Side-chain replacements in a minibinder against a bAvd-like domain-containing protein

The target is a bAvd-like domain-containing protein, or possibly one domain of it.

Target sequence: MDNLQLRQRIVRSMIRVSERTANMRKPEKFEYRKHMTAAFMDMLELCIEANRARGSRRAELQNKMDTKLDVLRSLVDTAVSPEDRLISPGLHEIWSKELNEIGRMLGGWKKSNE

Starting binder sequence: SFDKFFPRLFRFIEFVAEESENPDESLLLILEILKFLIENGFFEDFPPNMDELFKKLASLAKTEKSKKFLEEVKEVFEEKEEEEEEEEEEEE

The predicted pose of the binder on its target:
Amino acid sequence: MDNLQLRQRIVRSMIRVSERTANMRKPEKFEYRKHMTAAFMDMLELCIEANRARGSRRAELQNKMDTKLDVLRSLVDTAVSPEDRLISPGLHEIWSKELNEIGRMLGGWKKSNE
Amino acid sequence: SFDKFFPRLFRFIEFVAEESENPDESLLLILEILKFLIENGFFEDFPPNMDELFKKLASLAKTEKSKKFLEEVKEVFEEKEEEEEEEEEEEE
């Protein structure tokens, strides 16, 4: 498992999500962008720490990455909700696929521990 | 609440300084993050020593690709500073 590729995927997904929310006119969208960015940055920091760790500490940090990924999934699901329609169903599918790819790479990394 | 993205960048820079496998690619990734944060206005606690940050990044840039991208990020930062100065002067 190449940890660099996982870090690259996290960063590039963060940027793509932000590009699609730039220039949103609702004030709530700026807070949404902040929450998404913070969660991606948290996951990146955990990725770096897990790369340096071994054994049960690495596994703990990788599980915290899964938690941050779930936060991102929830934010994406909320953004497509009928009440606000911050993103389209099409964009929801695109972002969900990106988050699932991160999850697949993380799962592969966790298996390489044993 | 406000996130402190810039302290995290210094931690990432320390990681790159110790990264043995692919330090230049890791540096390029940090530069992508920094450019993104500058362009999108995600900083409210702009570090008082951005010159120190750029100096540290310059010390890690070993390839023409990373040196060129660092200059690009510096240009983006300088443009943002000029925009902020113009807005302050125009509010009078």

All structures and binding effects described here are computed predictions, not laboratory measurements.

What does p.Phe36Leu do, given that Phe36 on the binder's second helix rests against target Met14, Ile15, Ser18 and Thr37? It is predicted to be severely damaging, so the starting design remains the incumbent, the best so far. The mutant cannot be placed reliably on the target; leucine may be too small to cover this largely nonpolar patch.

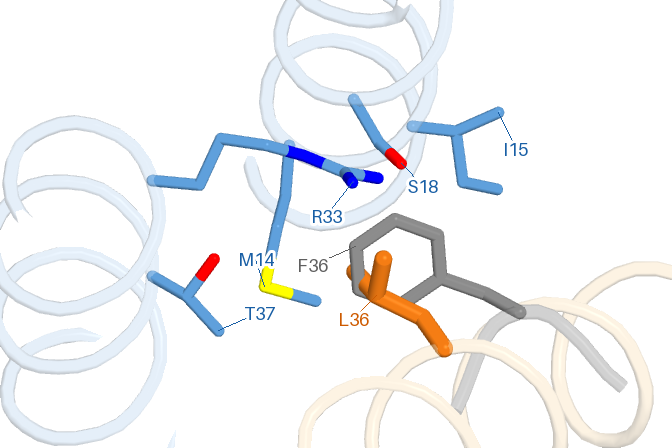
The p.Phe36Leu site with target Met14, Ile15, Ser18, Arg33 and Thr37; in close-ups the old side chain is gray, the new one orange and target residues blue. Here and below, any dashes link polar atoms that lie close in one sampled model; only those that persist from model to model count as bonds in the text.

Binder Lys4, in a loop, has no lasting contact with the target. Does p.Lys4Glu matter? It is predicted to be neutral and is not kept. The glutamate only grazes target Ala38, probably too marginal a contact for the charge reversal to count.

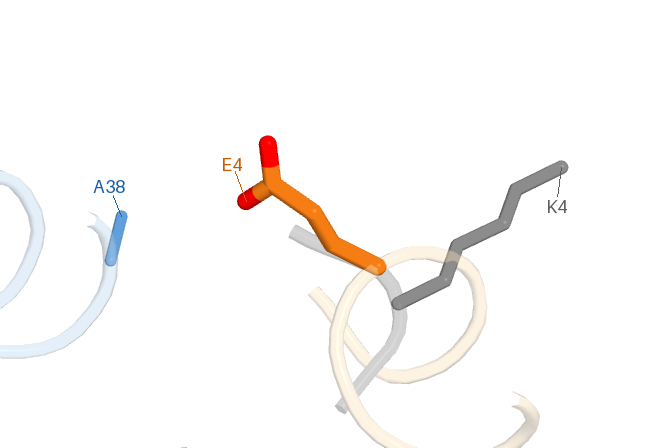
The p.Lys4Glu site beside target Ala38.

On the binder's first helix, Arg8 lies against target Met41 and forms salt bridges with Asp42 and Glu45. How does p.Arg8Lys fare? Predicted binding is improved, and this mutant becomes the incumbent. Lysine retains those interactions and also packs against Glu45, suggesting that a slimmer positive side chain fits this acidic patch better.

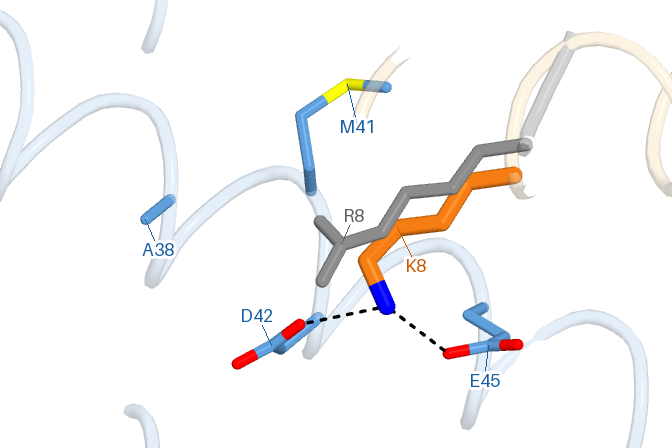
The p.Arg8Lys site with target Ala38, Met41, Asp42 and Glu45.

What follows from p.Arg11His, where the first-helix arginine forms salt bridges with target Glu45 and Glu49? Predicted binding is sharply reduced, and the incumbent stays. No dependable bound arrangement emerges. Histidine, shorter and mostly uncharged, probably cannot sustain those ion pairs.

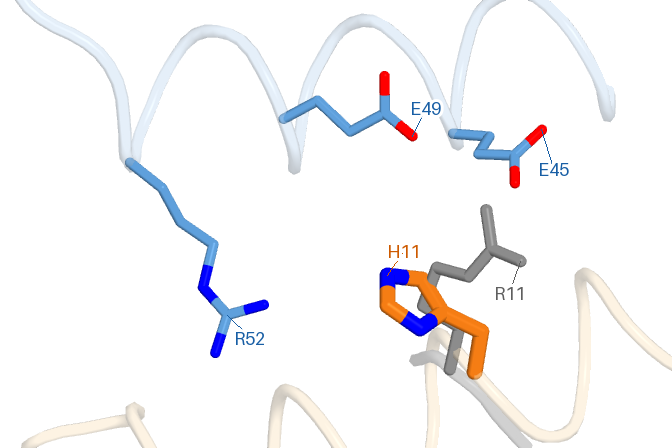
The p.Arg11His mutant overlaid on the earlier pose, with target Glu45, Glu49 and Arg52.

Binder Lys8 touches target Met41 and pairs with Asp42 and Glu45. What happens with p.Lys8Val? The mutant is predicted to bind more weakly and is set aside. Valine touches Met41 and Glu45 but forms no salt bridges, and binder Phe12 loses contact with those same target residues. Binder Lys4 picks up target Asp42, apparently without making up for the missing charge.

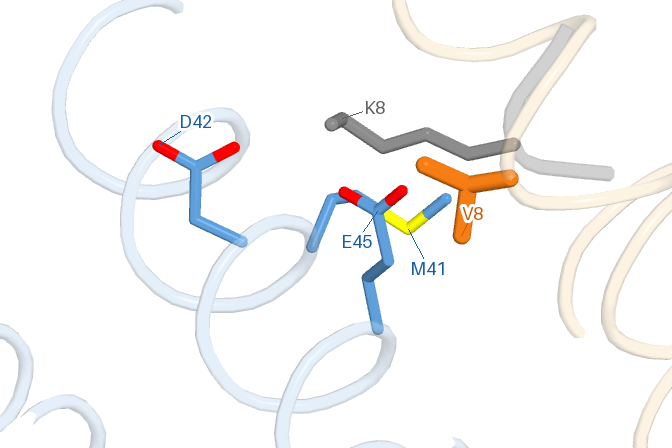
The p.Lys8Val site with target Met41, Asp42 and Glu45.

Glu25, on the binder's second helix, leans on target Leu4. What is the effect of p.Glu25Phe? It is predicted to be strongly deleterious, so glutamate stays. The modelled complex is too uncertain to show new contacts, and the old contact alone does not explain the loss.

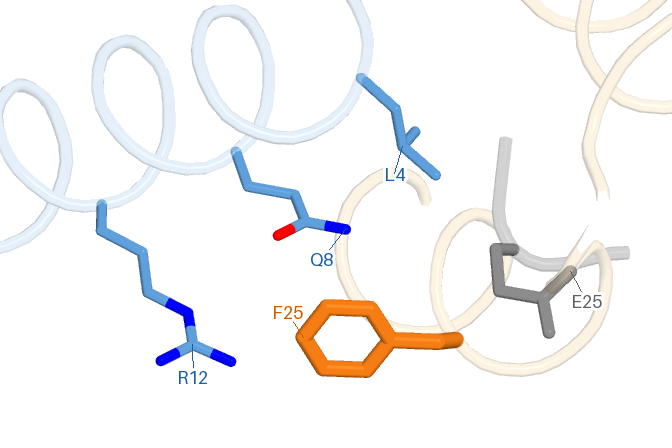
The p.Glu25Phe site with target Leu4, Gln8 and Arg12.

How does the binder respond to p.Glu19Leu, which replaces a first-helix glutamate that lies along target Arg52 in a salt bridge? The replacement is predicted to diminish binding greatly and is dropped. No trustworthy placement is found. Leucine cannot pair with arginine's charge, which may be what secures this end of the helix.

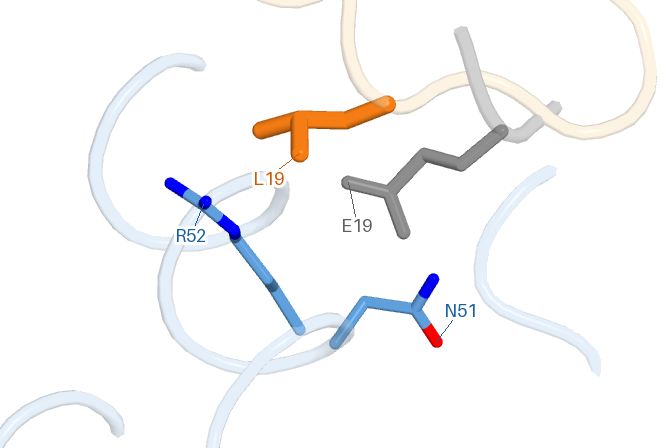
The p.Glu19Leu site with target Asn51 and Arg52.

Binder loop residue Phe42 nestles against target Phe30, Lys34 and Thr37. What does p.Phe42Trp bring? Predicted binding falls steeply, leaving the incumbent in place. The mutant's position on the target is unresolved; the larger indole ring may not fit where the phenyl ring sits.

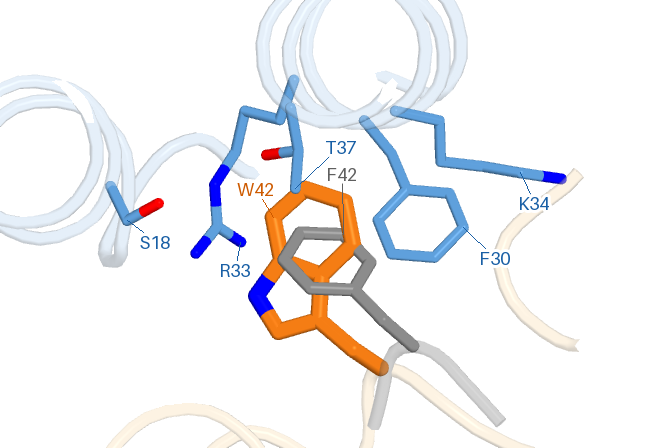
The p.Phe42Trp site with target Ser18, Phe30, Arg33, Lys34 and Thr37.

Ser26, on the binder's second helix, hydrogen-bonds to target Arg7. What comes of p.Ser26Ala? It is predicted to be highly damaging and is rejected. Alanine makes no persistent contact, and binder Glu19 also loses its packing and salt bridge with target Arg52. A polar partner for Arg7 may help seat the wider interface.

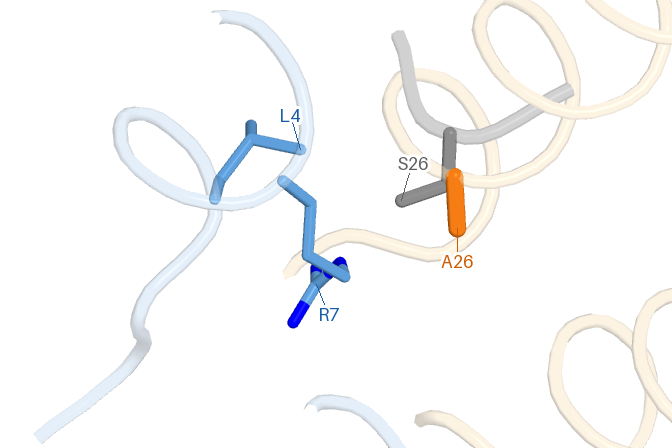
The p.Ser26Ala site with target Leu4 and Arg7.

What about p.Leu37Glu, at a second-helix leucine that only brushes target Thr37? This mutant is predicted to bind far more weakly and is discarded. It has no reliable docked structure, and so faint an original contact explains little. A charge here might disturb the binder's own hydrophobic packing.

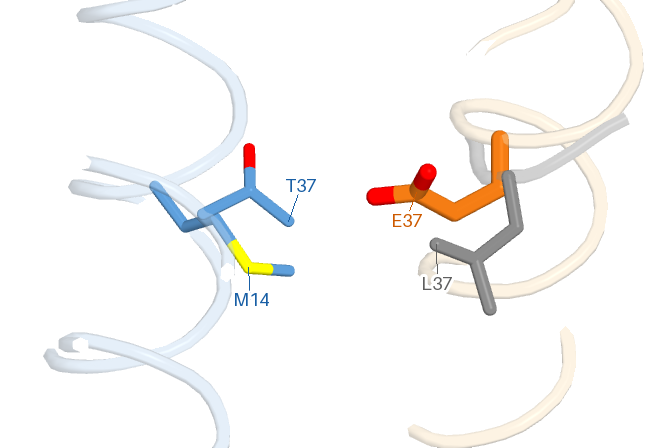
The p.Leu37Glu mutant overlaid on the earlier pose, with target Met14 and Thr37.

Binder loop residue Asn22 hydrogen-bonds to target Asp2 and touches Leu4, while Glu64 on the binder's fourth helix has no regular target contact. How do p.Asn22His and p.Glu64Lys perform together? The pair is predicted to be beneficial, and both enter the incumbent. His22 keeps the Leu4 contact without the hydrogen bond, and Lys64 finds no target partner. These contacts do not explain the gain, and neither replacement can be credited alone.

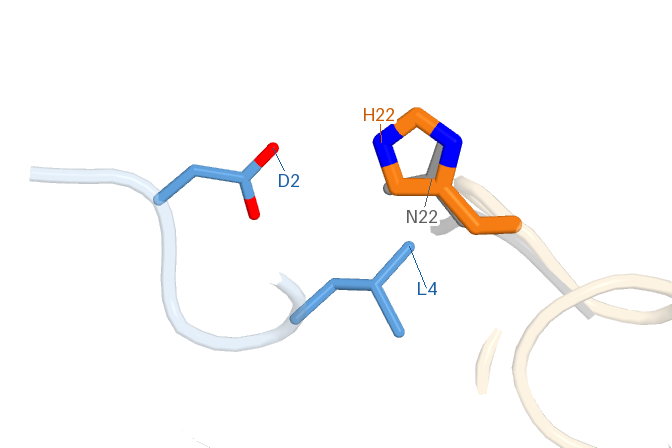
The p.Asn22His site with target Asp2 and Leu4.

Glu18, on the binder's first helix, now just skims target Arg52. What does p.Glu18Lys change? Predicted binding is reduced, so glutamate is retained. Lysine has no stable contact, and binder Phe15 loses Arg52, although binder Ser20 gains a hydrogen bond to target Asp2. Repulsion between lysine and Arg52 is a plausible cause.

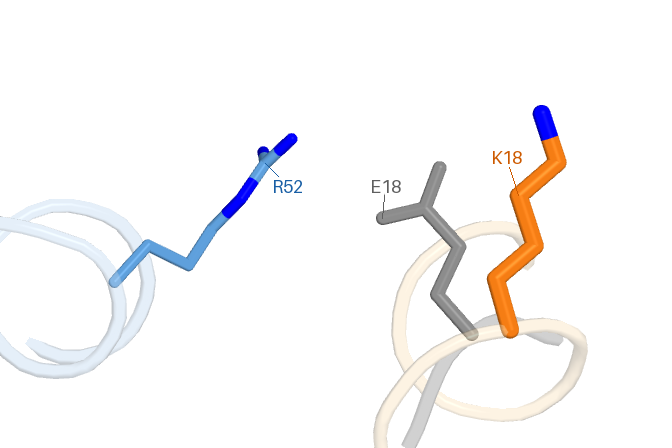
The p.Glu18Lys site beside target Arg52.

What results from p.Ile33Ala, where the second-helix isoleucine sits against target Val11 and Met41? It is predicted to be very deleterious and is not adopted. Alanine scarcely reaches Val11, while binder Phe15 and Asn40 lose packing against target Arg52 and Arg33, respectively. The small side chain probably leaves a gap in the hydrophobic center of the interface.

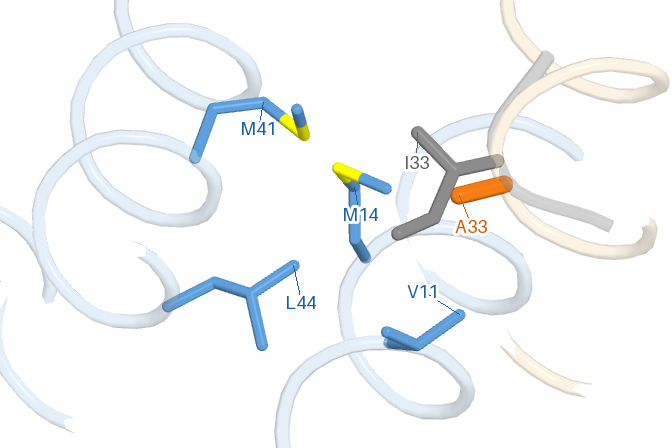
The p.Ile33Ala site with target Val11, Met14, Met41 and Leu44.

In the binder, first-helix Phe15 contacts target Arg7, Ile48 and Arg52, whereas fourth-helix Glu83 has no consistent target partner. What happens when p.Phe15Leu accompanies p.Glu83Lys? The combination is predicted to diminish binding, and neither is kept. Leu15 holds Ile48 and Arg52 but loses Arg7, and Lys83 stays unengaged. Binder Asn40 also loses packing against target Arg33, and binder Glu44 its salt bridge to target Lys34, while binder His22 gains a hydrogen bond to target Asp2. The missing ring may be responsible, but its effect is not isolated.

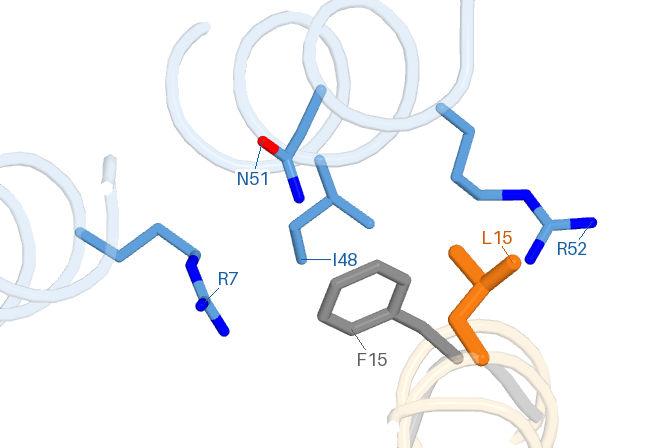
The p.Phe15Leu site with target Arg7, Ile48, Asn51 and Arg52.

Ser1, at the binder's amino terminus, makes glancing contact with target Lys34. How does p.Ser1Trp turn out? The mutant is predicted to bind more weakly, and the incumbent stands. Tryptophan spreads over target Lys34, His35 and Ala38, so the contacts do not account for the decline. More contact need not mean a better design.

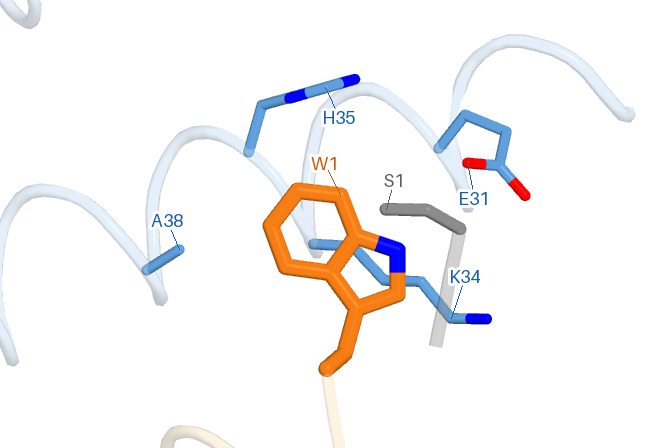
The p.Ser1Trp site, with the old binder overlaid on the new pose, and target Glu31, Lys34, His35 and Ala38.

Does p.Asp3Asn make a difference, at a binder loop position resting on target Ala38? It is predicted to be tolerated, with little change, and is not carried forward. Asparagine touches Ala38 only lightly, suggesting that neither this contact nor the negative charge contributes much.

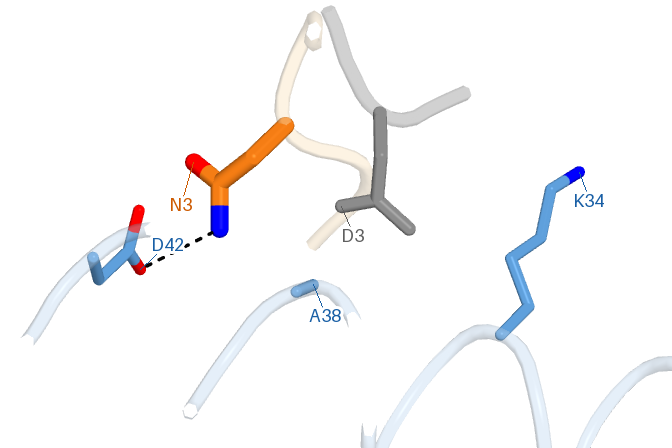
The p.Asp3Asn site with target Lys34, Ala38 and Asp42.

Binder Ser26 still hydrogen-bonds to target Arg7. What comes of p.Ser26Asp? It is predicted to boost binding and joins the incumbent. Aspartate packs against Arg7 and forms a salt bridge with it. Binder Phe12 gains target Arg7 but loses Met41 and Glu45, binder Ile33 gains target Met14, and binder Lys8 gives up its salt bridge to target Glu45. Taken with the alanine mutant, this suggests that Arg7 favors an oxygen-bearing partner, preferably a charged one.

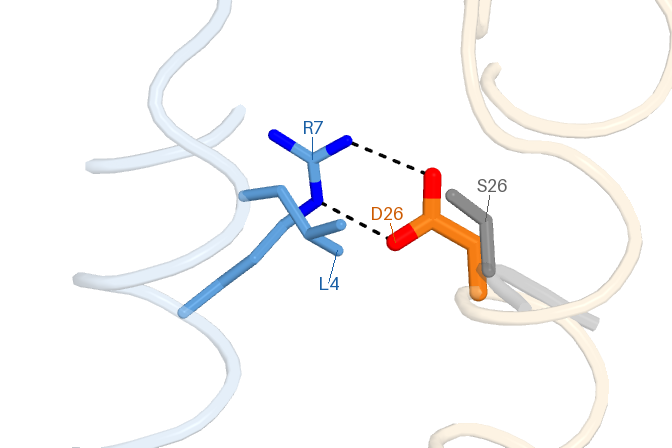
The p.Ser26Asp site with target Leu4 and Arg7.

Phe12, on the binder's first helix, meets target Arg7, Leu44 and Ile48. Binder loop residue Glu21 touches target Asp2 and makes a backbone hydrogen bond to it, despite their like charges. What do p.Phe12Leu and p.Glu21Lys do jointly? They are predicted to be damaging, and both are left out. Leu12 retains only Leu44 and Ile48, and Lys21 touches Asp2 without the hydrogen bond. Binder Phe2 and Phe36 gain target Lys34 and Ser18, respectively. The losses may outweigh these gains and the relief of repulsion, though the replacements cannot be judged separately.

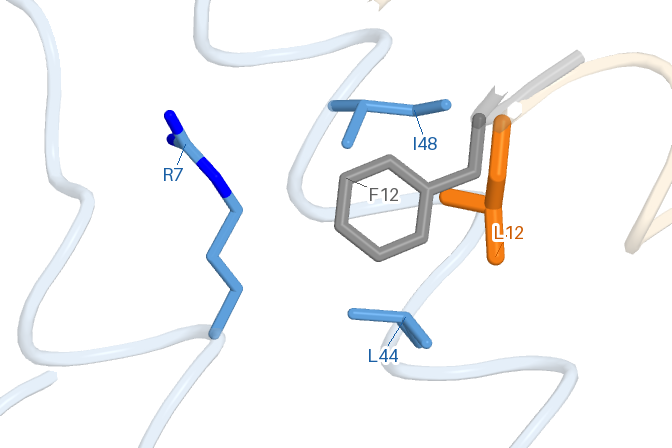
The p.Phe12Leu site with target Arg7, Leu44 and Ile48.

On the binder's second helix, Leu37 grazes target Thr37, and Asn40 hydrogen-bonds to target Ser18 and Arg33. How does p.Leu37Ser fare with p.Asn40Gln? Predicted binding is reduced, and the incumbent holds. Ser37 has no lasting target contact, and Gln40 bonds only to Arg33. Binder Phe5 loses target Thr37 and Ala38, and binder Asp26 loses packing against target Arg7, though binder Phe36 gains Ser18. Either a polar residue at position 37 or the longer amide could be responsible.

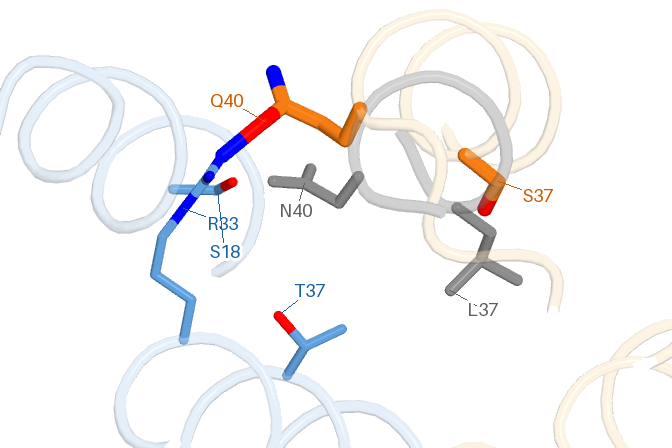
The p.Asn40Gln and p.Leu37Ser sites with target Ser18, Arg33 and Thr37.

The best design overall carries p.Arg8Lys, p.Asn22His, p.Ser26Asp and p.Glu64Lys. It is predicted to bind much more tightly than the starting binder, with a confidently modelled interface.

Final binder sequence: SFDKFFPKLFRFIEFVAEESEHPDEDLLLILEILKFLIENGFFEDFPPNMDELFKKLASLAKTKKSKKFLEEVKEVFEEKEEEEEEEEEEEE

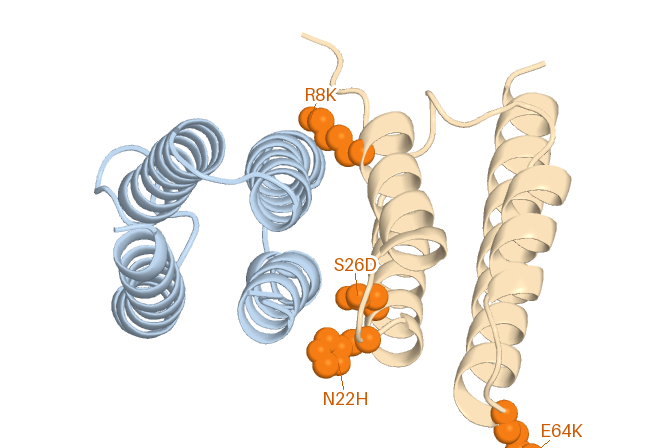
The whole final complex, with the target pale blue, the binder pale orange and side chains that differ from the start as orange spheres.

The predictions favor a binder that covers this target's helices with substantial hydrophobic side chains: Phe5, Phe12 and Phe15 on the first helix, Leu29, Ile33 and Phe36 on the second, and Phe42 in the following loop. Support is most direct for positions 33, 36 and 42. Positions 12 and 15 change only in double mutants, and the case for 5 and 29 rests on contacts alone.

Around that center, they favor complementary charges: binder Lys8 and Arg11 facing target Asp42 and Glu45, binder Glu19 facing target Arg52, and binder Asp26 facing target Arg7. Binder Asn40 adds hydrogen bonds to target Ser18 and Arg33, and binder His22 and Lys64 are favored as a pair. In the binder, the predictions argue against shrinking Ile33 or Phe36, enlarging Phe42, removing the charge at 8, 11 or 19, leaving 26 nonpolar, placing lysine at 18, making 37 polar, or adding bulky aromatics at 1 or 25.